Student: What is the target here, and what does its sequence look like?

Tutor: It is a hemerythrin from Desulfoluna, possibly one domain of the full protein; hemerythrins are helical proteins that bind oxygen through iron. Target sequence: MTEPLVWTEAISVNIPEIDEQHQALFAIINDIIKVHEEQGGPGEILMRIGQLMDYSDRHFLTEEKLMIRHKFPRFVEHNKAHMAYMEQVDLFISDYKTNKQGLIHDMLEFLTHWWREHVSRSDPAYARHIHSD

Student: And the binder is a nanobody of 118 residues, numbered straight along its chain. Starting sequence: EVQLVESGGGLVQPGGSLRLSCAASDYTLSTSTTGWYRQAPGKGREFVAAIFTGGRTRYADSVKGRFTISRDNSKNTVYLQMNSLRAEDTAVYYCAALPVGYPGLDYWGQGTQVTVSS

A model of the two together, with the target as the first chain:
Amino acid sequence: MTEPLVWTEAISVNIPEIDEQHQALFAIINDIIKVHEEQGGPGEILMRIGQLMDYSDRHFLTEEKLMIRHKFPRFVEHNKAHMAYMEQVDLFISDYKTNKQGLIHDMLEFLTHWWREHVSRSDPAYARHIHSD
Amino acid sequence: EVQLVESGGGLVQPGGSLRLSCAASDYTLSTSTTGWYRQAPGKGREFVAAIFTGGRTRYADSVKGRFTISRDNSKNTVYLQMNSLRAEDTAVYYCAALPVGYPGLDYWGQGTQVTVSS
Repeated sequence: MTEPLVWTEAISVNIPEIDEQHQALFAIINDIIKVHEEQGGPGEILMRIGQLMDYSDRHFLTEEKLMIRHKFPRFVEHNKAHMAYMEQVDLFISDYKTNKQGLIHDMLEFLTHWWREHVSRSDPAYARHIHSD
Repeated sequence: EVQLVESGGGLVQPGGSLRLSCAASDYTLSTSTTGWYRQAPGKGREFVAAIFTGGRTRYADSVKGRFTISRDNSKNTVYLQMNSLRAEDTAVYYCAALPVGYPGLDYWGQGTQVTVSS
């Protein structure tokens, strides 16, 4: 079973809007995990993945505007990670619509791993830059 | 060898329009994300627009409502329609094909100059 995401102060980037958005993203993903564990239908899962994609895009634009405003030197590298995430989730949506077995588990493992890594390892780099700028 | 070639840049007055093209050889653009980036003199390269393999699009806030990205799979070409151009849009525009998974493996064109000036 996929373990839920847990937000703690240890992964705060000390930017309140970003911390709030990270918590909201964790909540959306944890709701998908719960719906899947409760054997929710394909329509419920797809609707929530759509909400995740819309919120992810809004969140990434917020981060990218901060990075550009503060001239973060590794902006392109960070932006490419956002693009790869969105492409991978779009591929999961397409494959899920074709009813491939085991796909939802793989998607949830990808989502939880990606967000743990991104929030704890990638986002602090631009946050440290902003705080020292 | 994978090559991306941008075209359609040039000099245009404020409020004008340009259409950029990105044609690929030895690479099928529909198999990965294609993005447009730009770099103005003395500034870092910034994101402009992207089209994903499934057709979903993404835009920087500074260009939303003015720029449109599209893909023609039969011509293996991605376009950037730029309307209502402003002086701040002056930059070299780069096309990039961004294979999934690794930030170190991507393909970039040589760039095309867009200049918005009276």

Tutor: Everything said here about structure or binding is a computed prediction; none of it has been measured in an assay.

Student: What does the target's site offer a binder?

Tutor: A helical surface of mixed character. Its Met53, Phe75, Val76, Met83 and Met86 are greasy, its Asp57, Glu64, Glu87 and Asp90 are acidic, and its Lys65 and Lys80 are basic. In the starting model, the binder's Phe52 sits on Met83, Met86 and Glu87, its Arg58 forms salt bridges with Asp57 and Glu64, and its Asp106 pairs with Lys80.

Student: The first step combines Thr33Leu in CDR1 with Phe52Trp and Thr53Ser in CDR2. How does it do?

Tutor: It is a far poorer predicted binder, so the start stays the running best. Thr33 and Thr53 both hydrogen-bond to the target's Glu87, and Phe52 covers the methionines. With all three changed, the model finds no dependable placement. Leucine's side chain cannot hydrogen-bond to Glu87, which may contribute, but the three effects can't be separated.

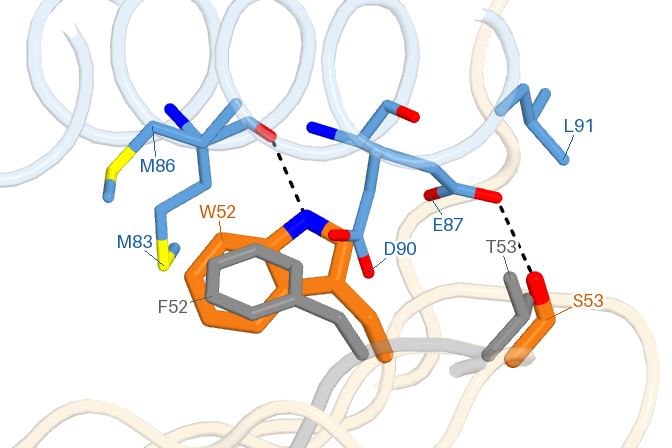
Phe52Trp and Thr53Ser near the target's Met83, Met86, Glu87, Asp90 and Leu91, with the old side chains gray, the new ones orange and the target blue. Dashes in these pictures mark polar contacts in a single prediction; the description keeps to bonds found in a majority of the models.

Student: What about Phe52Tyr alone?

Tutor: That substitution is predicted to weaken binding, and it is not kept. Tyr52 still touches Met83, Met86 and Glu87, but the binder's Arg58 loses its packing on both methionines. The added hydroxyl is probably less at ease than a plain ring beside greasy side chains.

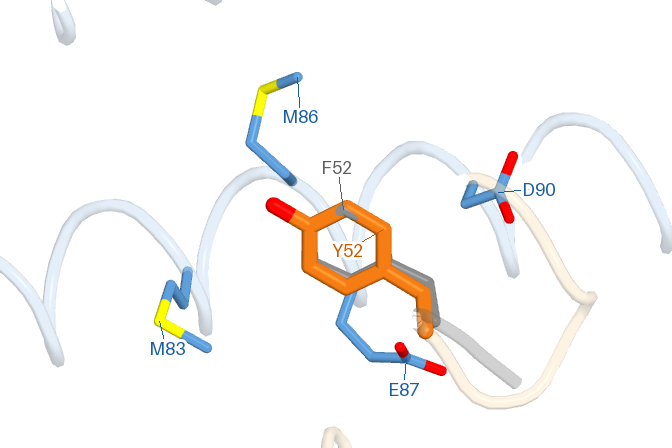
Phe52Tyr beside the target's Met83, Met86, Glu87 and Asp90.

Student: Next, Thr33Lys, Thr53Tyr and Arg58Leu go in together.

Tutor: Predicted affinity decreases sharply, and the running best is unchanged. Before, the two threonines bonded to Glu87, while Arg58 paired with Asp57 and Glu64 and lay on the methionines. Afterwards no pose is reliable. Leucine has no charge to offer two acids, a plausible part of the loss, though the step doesn't isolate it.

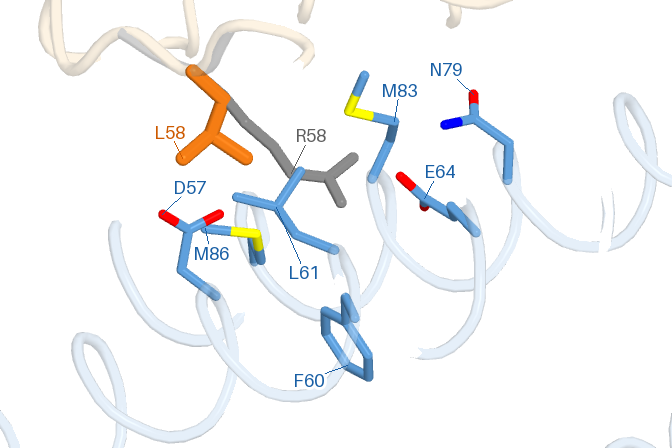
Arg58Leu laid onto the earlier design's pose, with the target's Asp57, Phe60, Leu61, Glu64, Asn79, Met83 and Met86.

Student: Leu105Phe is in CDR3. Does Leu105 touch the target?

Tutor: Not steadily, yet the substitution makes a far poorer predicted binder and is dropped. The model loses confidence in the whole placement. With no contact at this position to compare, the reason stays open.

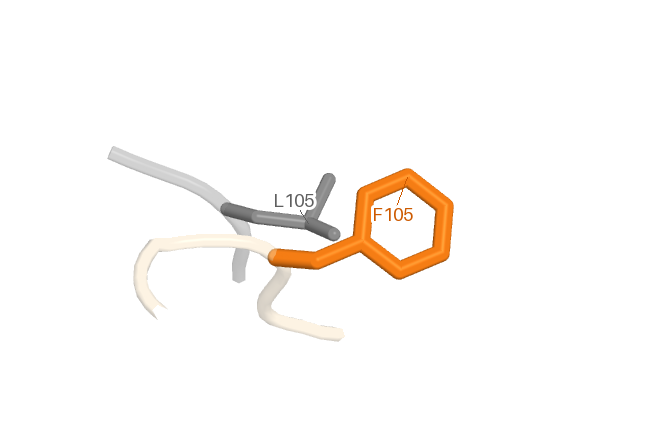
Leu105Phe, with no target residue close enough to be drawn.

Student: And Asp106Gln, also in CDR3?

Tutor: It is predicted to weaken binding greatly, so Asp106 stays. That aspartate packs on the target's Lys80 and forms a salt bridge with it. Glutamine is polar but uncharged, so losing the charge pairing likely hurts; no trustworthy pose remains to show what replaces it.

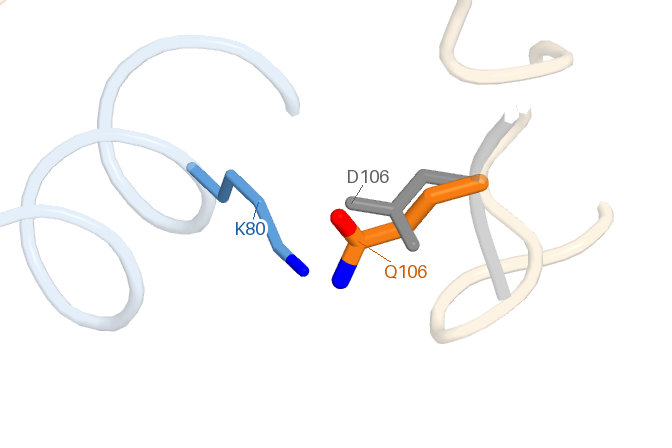
Asp106Gln laid onto the earlier design's pose, with the target's Lys80.

Student: Then three CDR2 substitutions at once: Ala50Glu, Phe52Leu and Arg56Leu.

Tutor: This is a much poorer predicted binder, and the start remains the running best. Ala50 and Phe52 both rest on Met83, and Arg56 lies against Met53 and Asp90. The new model gives no firm placement. A charged glutamate in place of a small alanine beside a methionine seems a poor match, but any of the three could be responsible.

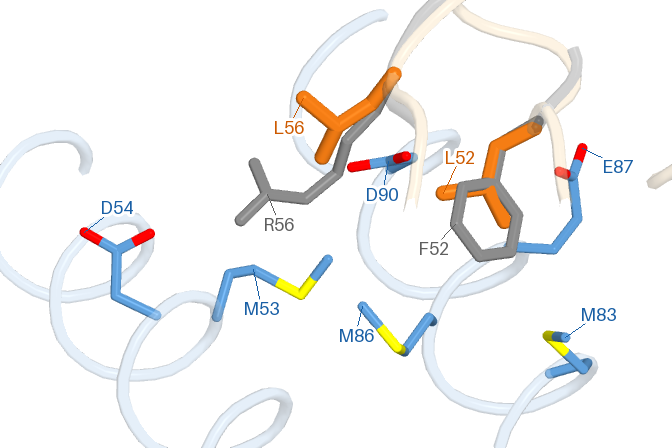
Phe52Leu and Arg56Leu laid onto the earlier design's pose, with the target's Met53, Asp54, Met83, Met86, Glu87 and Asp90.

Student: Arg56Lys keeps the positive charge. Is that enough?

Tutor: No: predicted affinity decreases by a large margin, and Arg56 is retained. The arginine's contacts with Met53 and Asp90 can't be traced in the variant, whose pose is uncertain. Since the charge is the same, charge alone can't explain the drop; arginine's larger end group may matter.

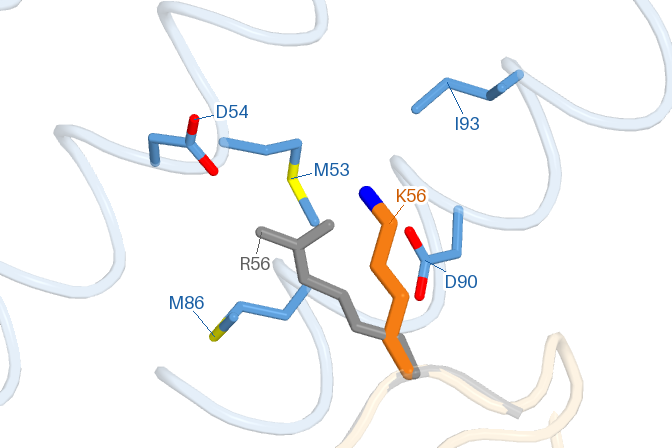
Arg56Lys laid onto the earlier design's pose, with the target's Met53, Asp54, Met86, Asp90 and Ile93.

Student: The next step joins Thr33Ser to Pro103Asn and Gly104Asp in CDR3.

Tutor: Together they make a better predicted binder, and all three carry forward. The contacts don't explain why. Ser33 keeps only faint contact with Met83 and Glu87, where Thr33 had a hydrogen bond, and the backbone hydrogen bond from position 103 to Lys80 disappears. Asp104 has no steady contact. A negative charge in the neighbourhood of Lys80 might help, but the step doesn't single it out.

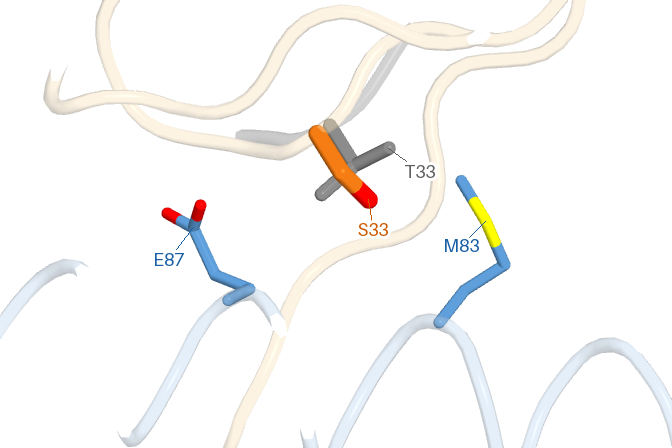
Thr33Ser near the target's Met83 and Glu87.

Student: Leu105Phe is now made on this new running best. What happens?

Tutor: Here it is predicted to strengthen binding, and Phe105 is kept. The same substitution fails badly on the starting design, so its effect depends on the surrounding sequence. Phe105 itself has no steady target contact; elsewhere, Arg56 shifts its salt bridge from Asp54 to Asp90. Any benefit is probably indirect, perhaps through the shape of the loop.

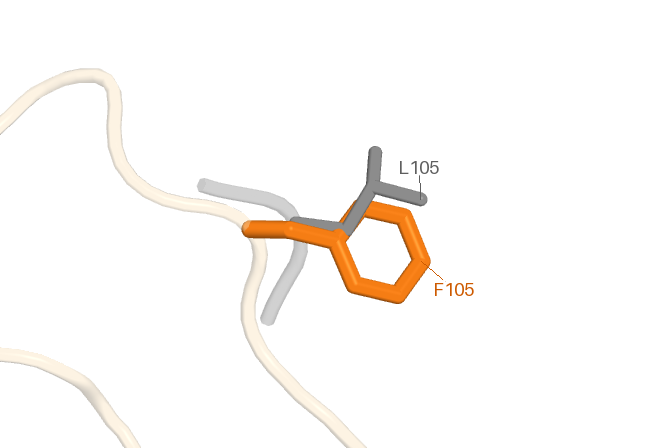
Leu105Phe in the updated design, with no target residue close enough to be drawn.

Student: Three CDR3 substitutions follow: Leu98Tyr, Asn103Pro and Asp104Trp.

Tutor: The trio is a poorer predicted binder and is set aside. Yet Tyr98 touches Lys80 as well as the Met83 that Leu98 already covered, and Pro103 restores the backbone hydrogen bond to Lys80. Trp104 makes only slight contact with Lys80, as Asp104 did. Exchanging an acid for a bulky neutral ring near a lysine may cost something, though the combination leaves that unproven.

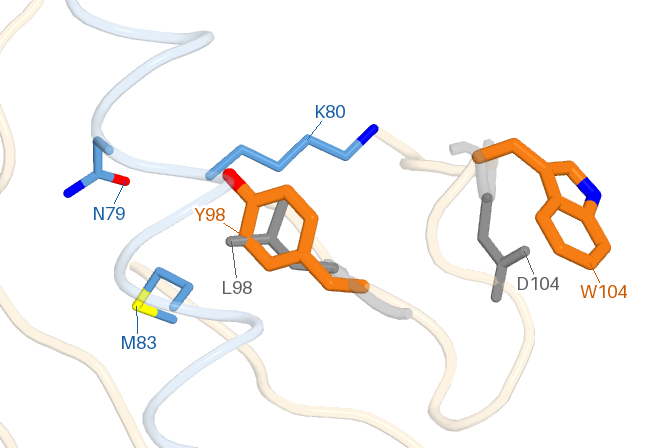
Leu98Tyr and Asp104Trp near the target's Asn79, Lys80 and Met83.

Student: How about Thr53Met, Tyr59Phe and Asp104Glu?

Tutor: Predicted affinity decreases strongly, so none is adopted. Met53 of the binder packs on Glu87 and Leu91 but gives up both hydrogen bonds that Thr53 made to Glu87. Phe59 and Glu104 keep the slight contacts of their predecessors, with Leu61 and Lys80. Trading a polar side chain for a greasy one beside an acid is the likeliest culprit, not a proven one.

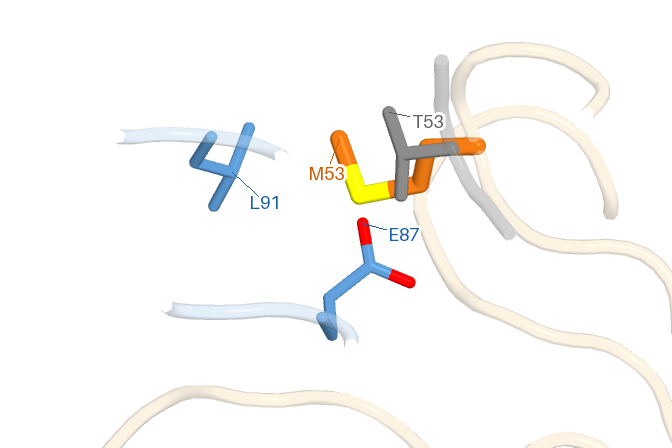
Thr53Met beside the target's Glu87 and Leu91.

Student: Phe52Asn, Tyr102Gln and Asp106Glu come next.

Tutor: The result is a far poorer predicted binder, and the running best stands. Phe52 had covered Met83, Met86 and Glu87, Asp106 had paired with Lys80, and Tyr102 had no steady contact. The variant settles into no convincing pose. Small, polar asparagine is a weak substitute for an aromatic ring on methionines, which may be part of it; Glu106 keeps the charge but is longer.

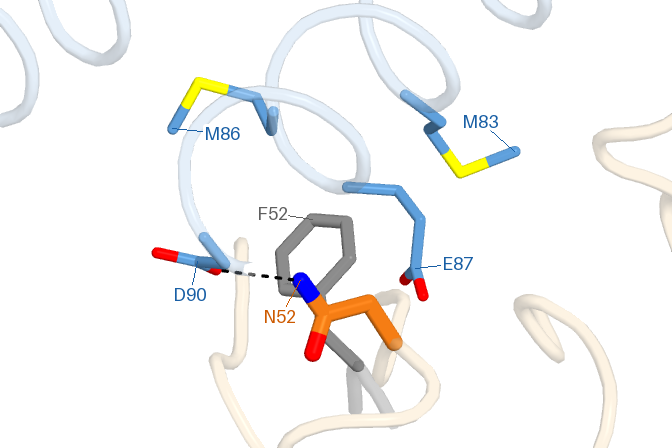
Phe52Asn near the target's Met83, Met86, Glu87 and Asp90.

Student: And Phe52Leu by itself, which stays greasy?

Tutor: It is predicted to weaken binding, so Phe52 remains. Leu52 reaches Met86 and Glu87 but loses Met83. Ser33 gains a hydrogen bond to Glu87 and Phe47 gains packing on Phe75, which evidently don't make up the difference. Leucine's smaller, non-aromatic side chain probably covers the methionines less fully.

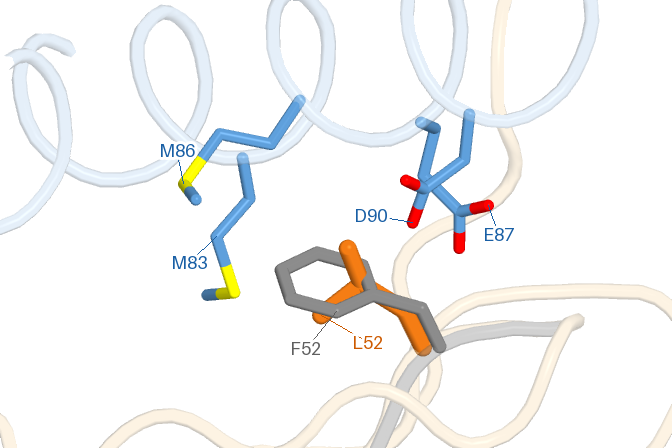
Phe52Leu beside the target's Met83, Met86, Glu87 and Asp90.

Student: Now Ala50Met, Arg56Ile and Val100Asn together.

Tutor: That is a poorer predicted binder, and it is not carried on. Met50 still rests on Met83, and Asn100 adds contact with Ala84 and a hydrogen bond to Gln88. But Ile56, though it keeps its packing on Met53 and Asp90, loses the salt bridge to Asp90, since it carries no charge. That is a reasonable suspect, while framework contacts to Val76 and Ile68 vanish too.

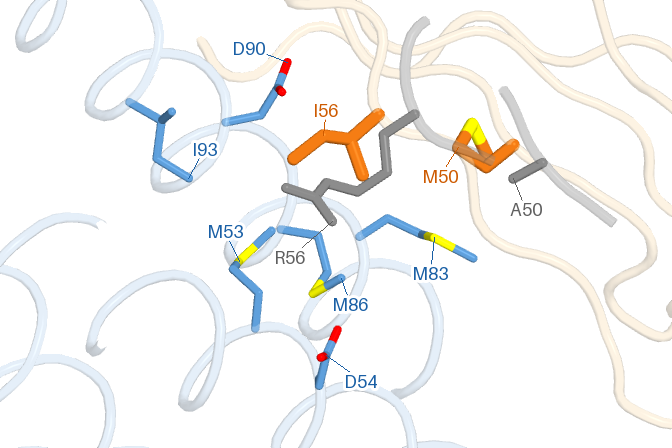
Ala50Met and Arg56Ile with the target's Met53, Asp54, Met83, Met86, Asp90 and Ile93.

Student: Ser33Thr reverses an earlier substitution. Does it matter alone?

Tutor: Hardly: predicted affinity is about the same, and Ser33 stays in the running best. Thr33 regains its hydrogen bond to Glu87, and Phe47 packs on Phe75, but Arg58 loses its packing on Asp57. The gains and the loss may roughly cancel.

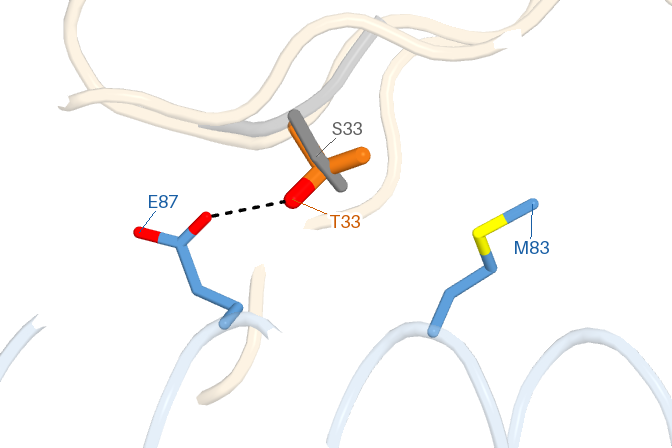
Ser33Thr near the target's Met83 and Glu87.

Student: What if Ser33Thr is combined with Leu98Tyr and Asn103Pro?

Tutor: This combination is predicted to strengthen binding and becomes the running best. Thr33 bonds to Glu87 and packs on Met83, Tyr98 spans Lys80 and Met83, and the backbones of Pro103 and Phe105 both hydrogen-bond to Lys80. Tyrosine's larger aromatic side chain plausibly helps it cover both residues. Credit belongs to the group, although Ser33Thr alone changes little.

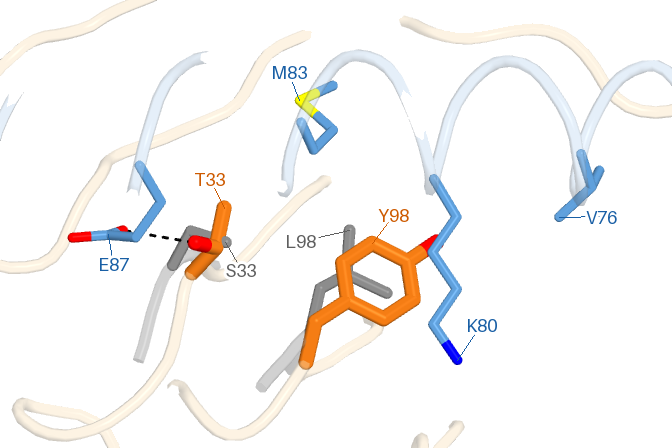
Leu98Tyr and Ser33Thr with the target's Val76, Lys80, Met83 and Glu87.

Student: Then Ala50Asn, Phe105Asp and Asp106Trp?

Tutor: Predicted affinity decreases heavily, and all three are rejected. Ala50 had rested on Met83, the backbone of Phe105 had bonded to Lys80, and Asp106 had held its salt bridge there. No credible pose survives. Trp106 can't supply the negative charge that paired with Lys80, one likely factor among three substitutions.

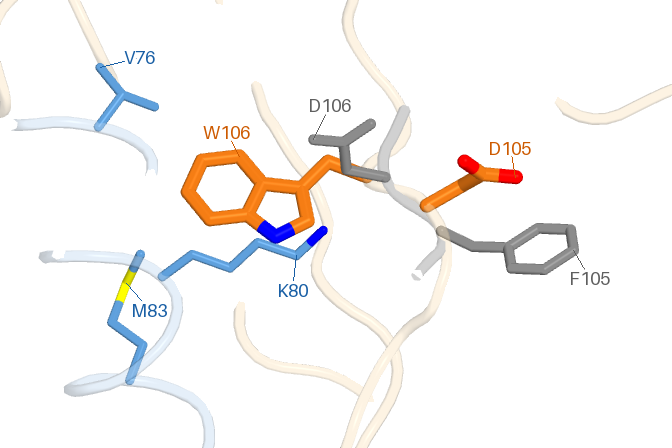
Asp106Trp and Phe105Asp near the target's Val76, Lys80 and Met83.

Student: And Phe52Met, Arg56Lys and Asp106Gly?

Tutor: It is a far poorer predicted binder, and the running best holds. Met52 loses Met83, Lys56 keeps Met53 but not Asp90, and Gly106 has no steady contact. Glycine has no charged side chain to pair with Lys80, so that loss probably contributes alongside the others.

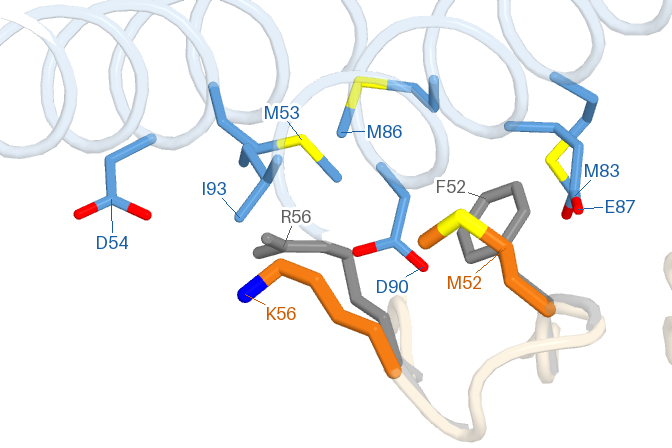
Phe52Met and Arg56Lys with the target's Met53, Asp54, Met83, Met86, Glu87, Asp90 and Ile93.

Student: So which design is the overall best?

Tutor: The one combining Ser33Thr, Leu98Tyr and Asn103Pro. Relative to the start it differs by Leu98Tyr, Gly104Asp and Leu105Phe, and it is a far better predicted binder, with a confidently modelled interface. Final sequence: EVQLVESGGGLVQPGGSLRLSCAASDYTLSTSTTGWYRQAPGKGREFVAAIFTGGRTRYADSVKGRFTISRDNSKNTVYLQMNSLRAEDTAVYYCAAYPVGYPDFDYWGQGTQVTVSS

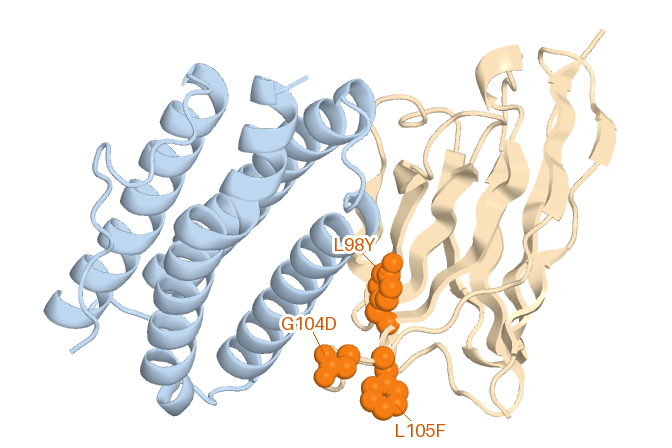
The whole final complex, with the target pale blue, the binder pale orange and the side chains that differ from the start shown as orange spheres.

Student: What does this target want from a binder?

Tutor: The predictions favor an aromatic, hydroxyl-free side chain at position 52, over Met83 and Met86: tyrosine and leucine each do worse there alone. They favor arginine at 56, near Met53 and Asp90, where even lysine alone is costly. Asp106 suits Lys80; glutamine alone fails, and glutamate, tryptophan and glycine appear only in losing groups.

Other lessons are softer. Arg58 faces Asp57 and Glu64, so a positive charge makes sense, but its one replacement came in a group. Thr53, bonded to Glu87, and small Ala50, on Met83, were likewise changed only in groups, all of them losing. At 33, threonine and serine are nearly equivalent. Tyr98 looks useful over Lys80 and Met83, though it appears in one losing group as well as the winning one. Asp104 is part of the best design without being isolated, and Phe105 helps only in the right background.

What to avoid, then, is uncharged side chains opposite the target's charged residues, and polar or smaller replacements for Phe52 on its methionines.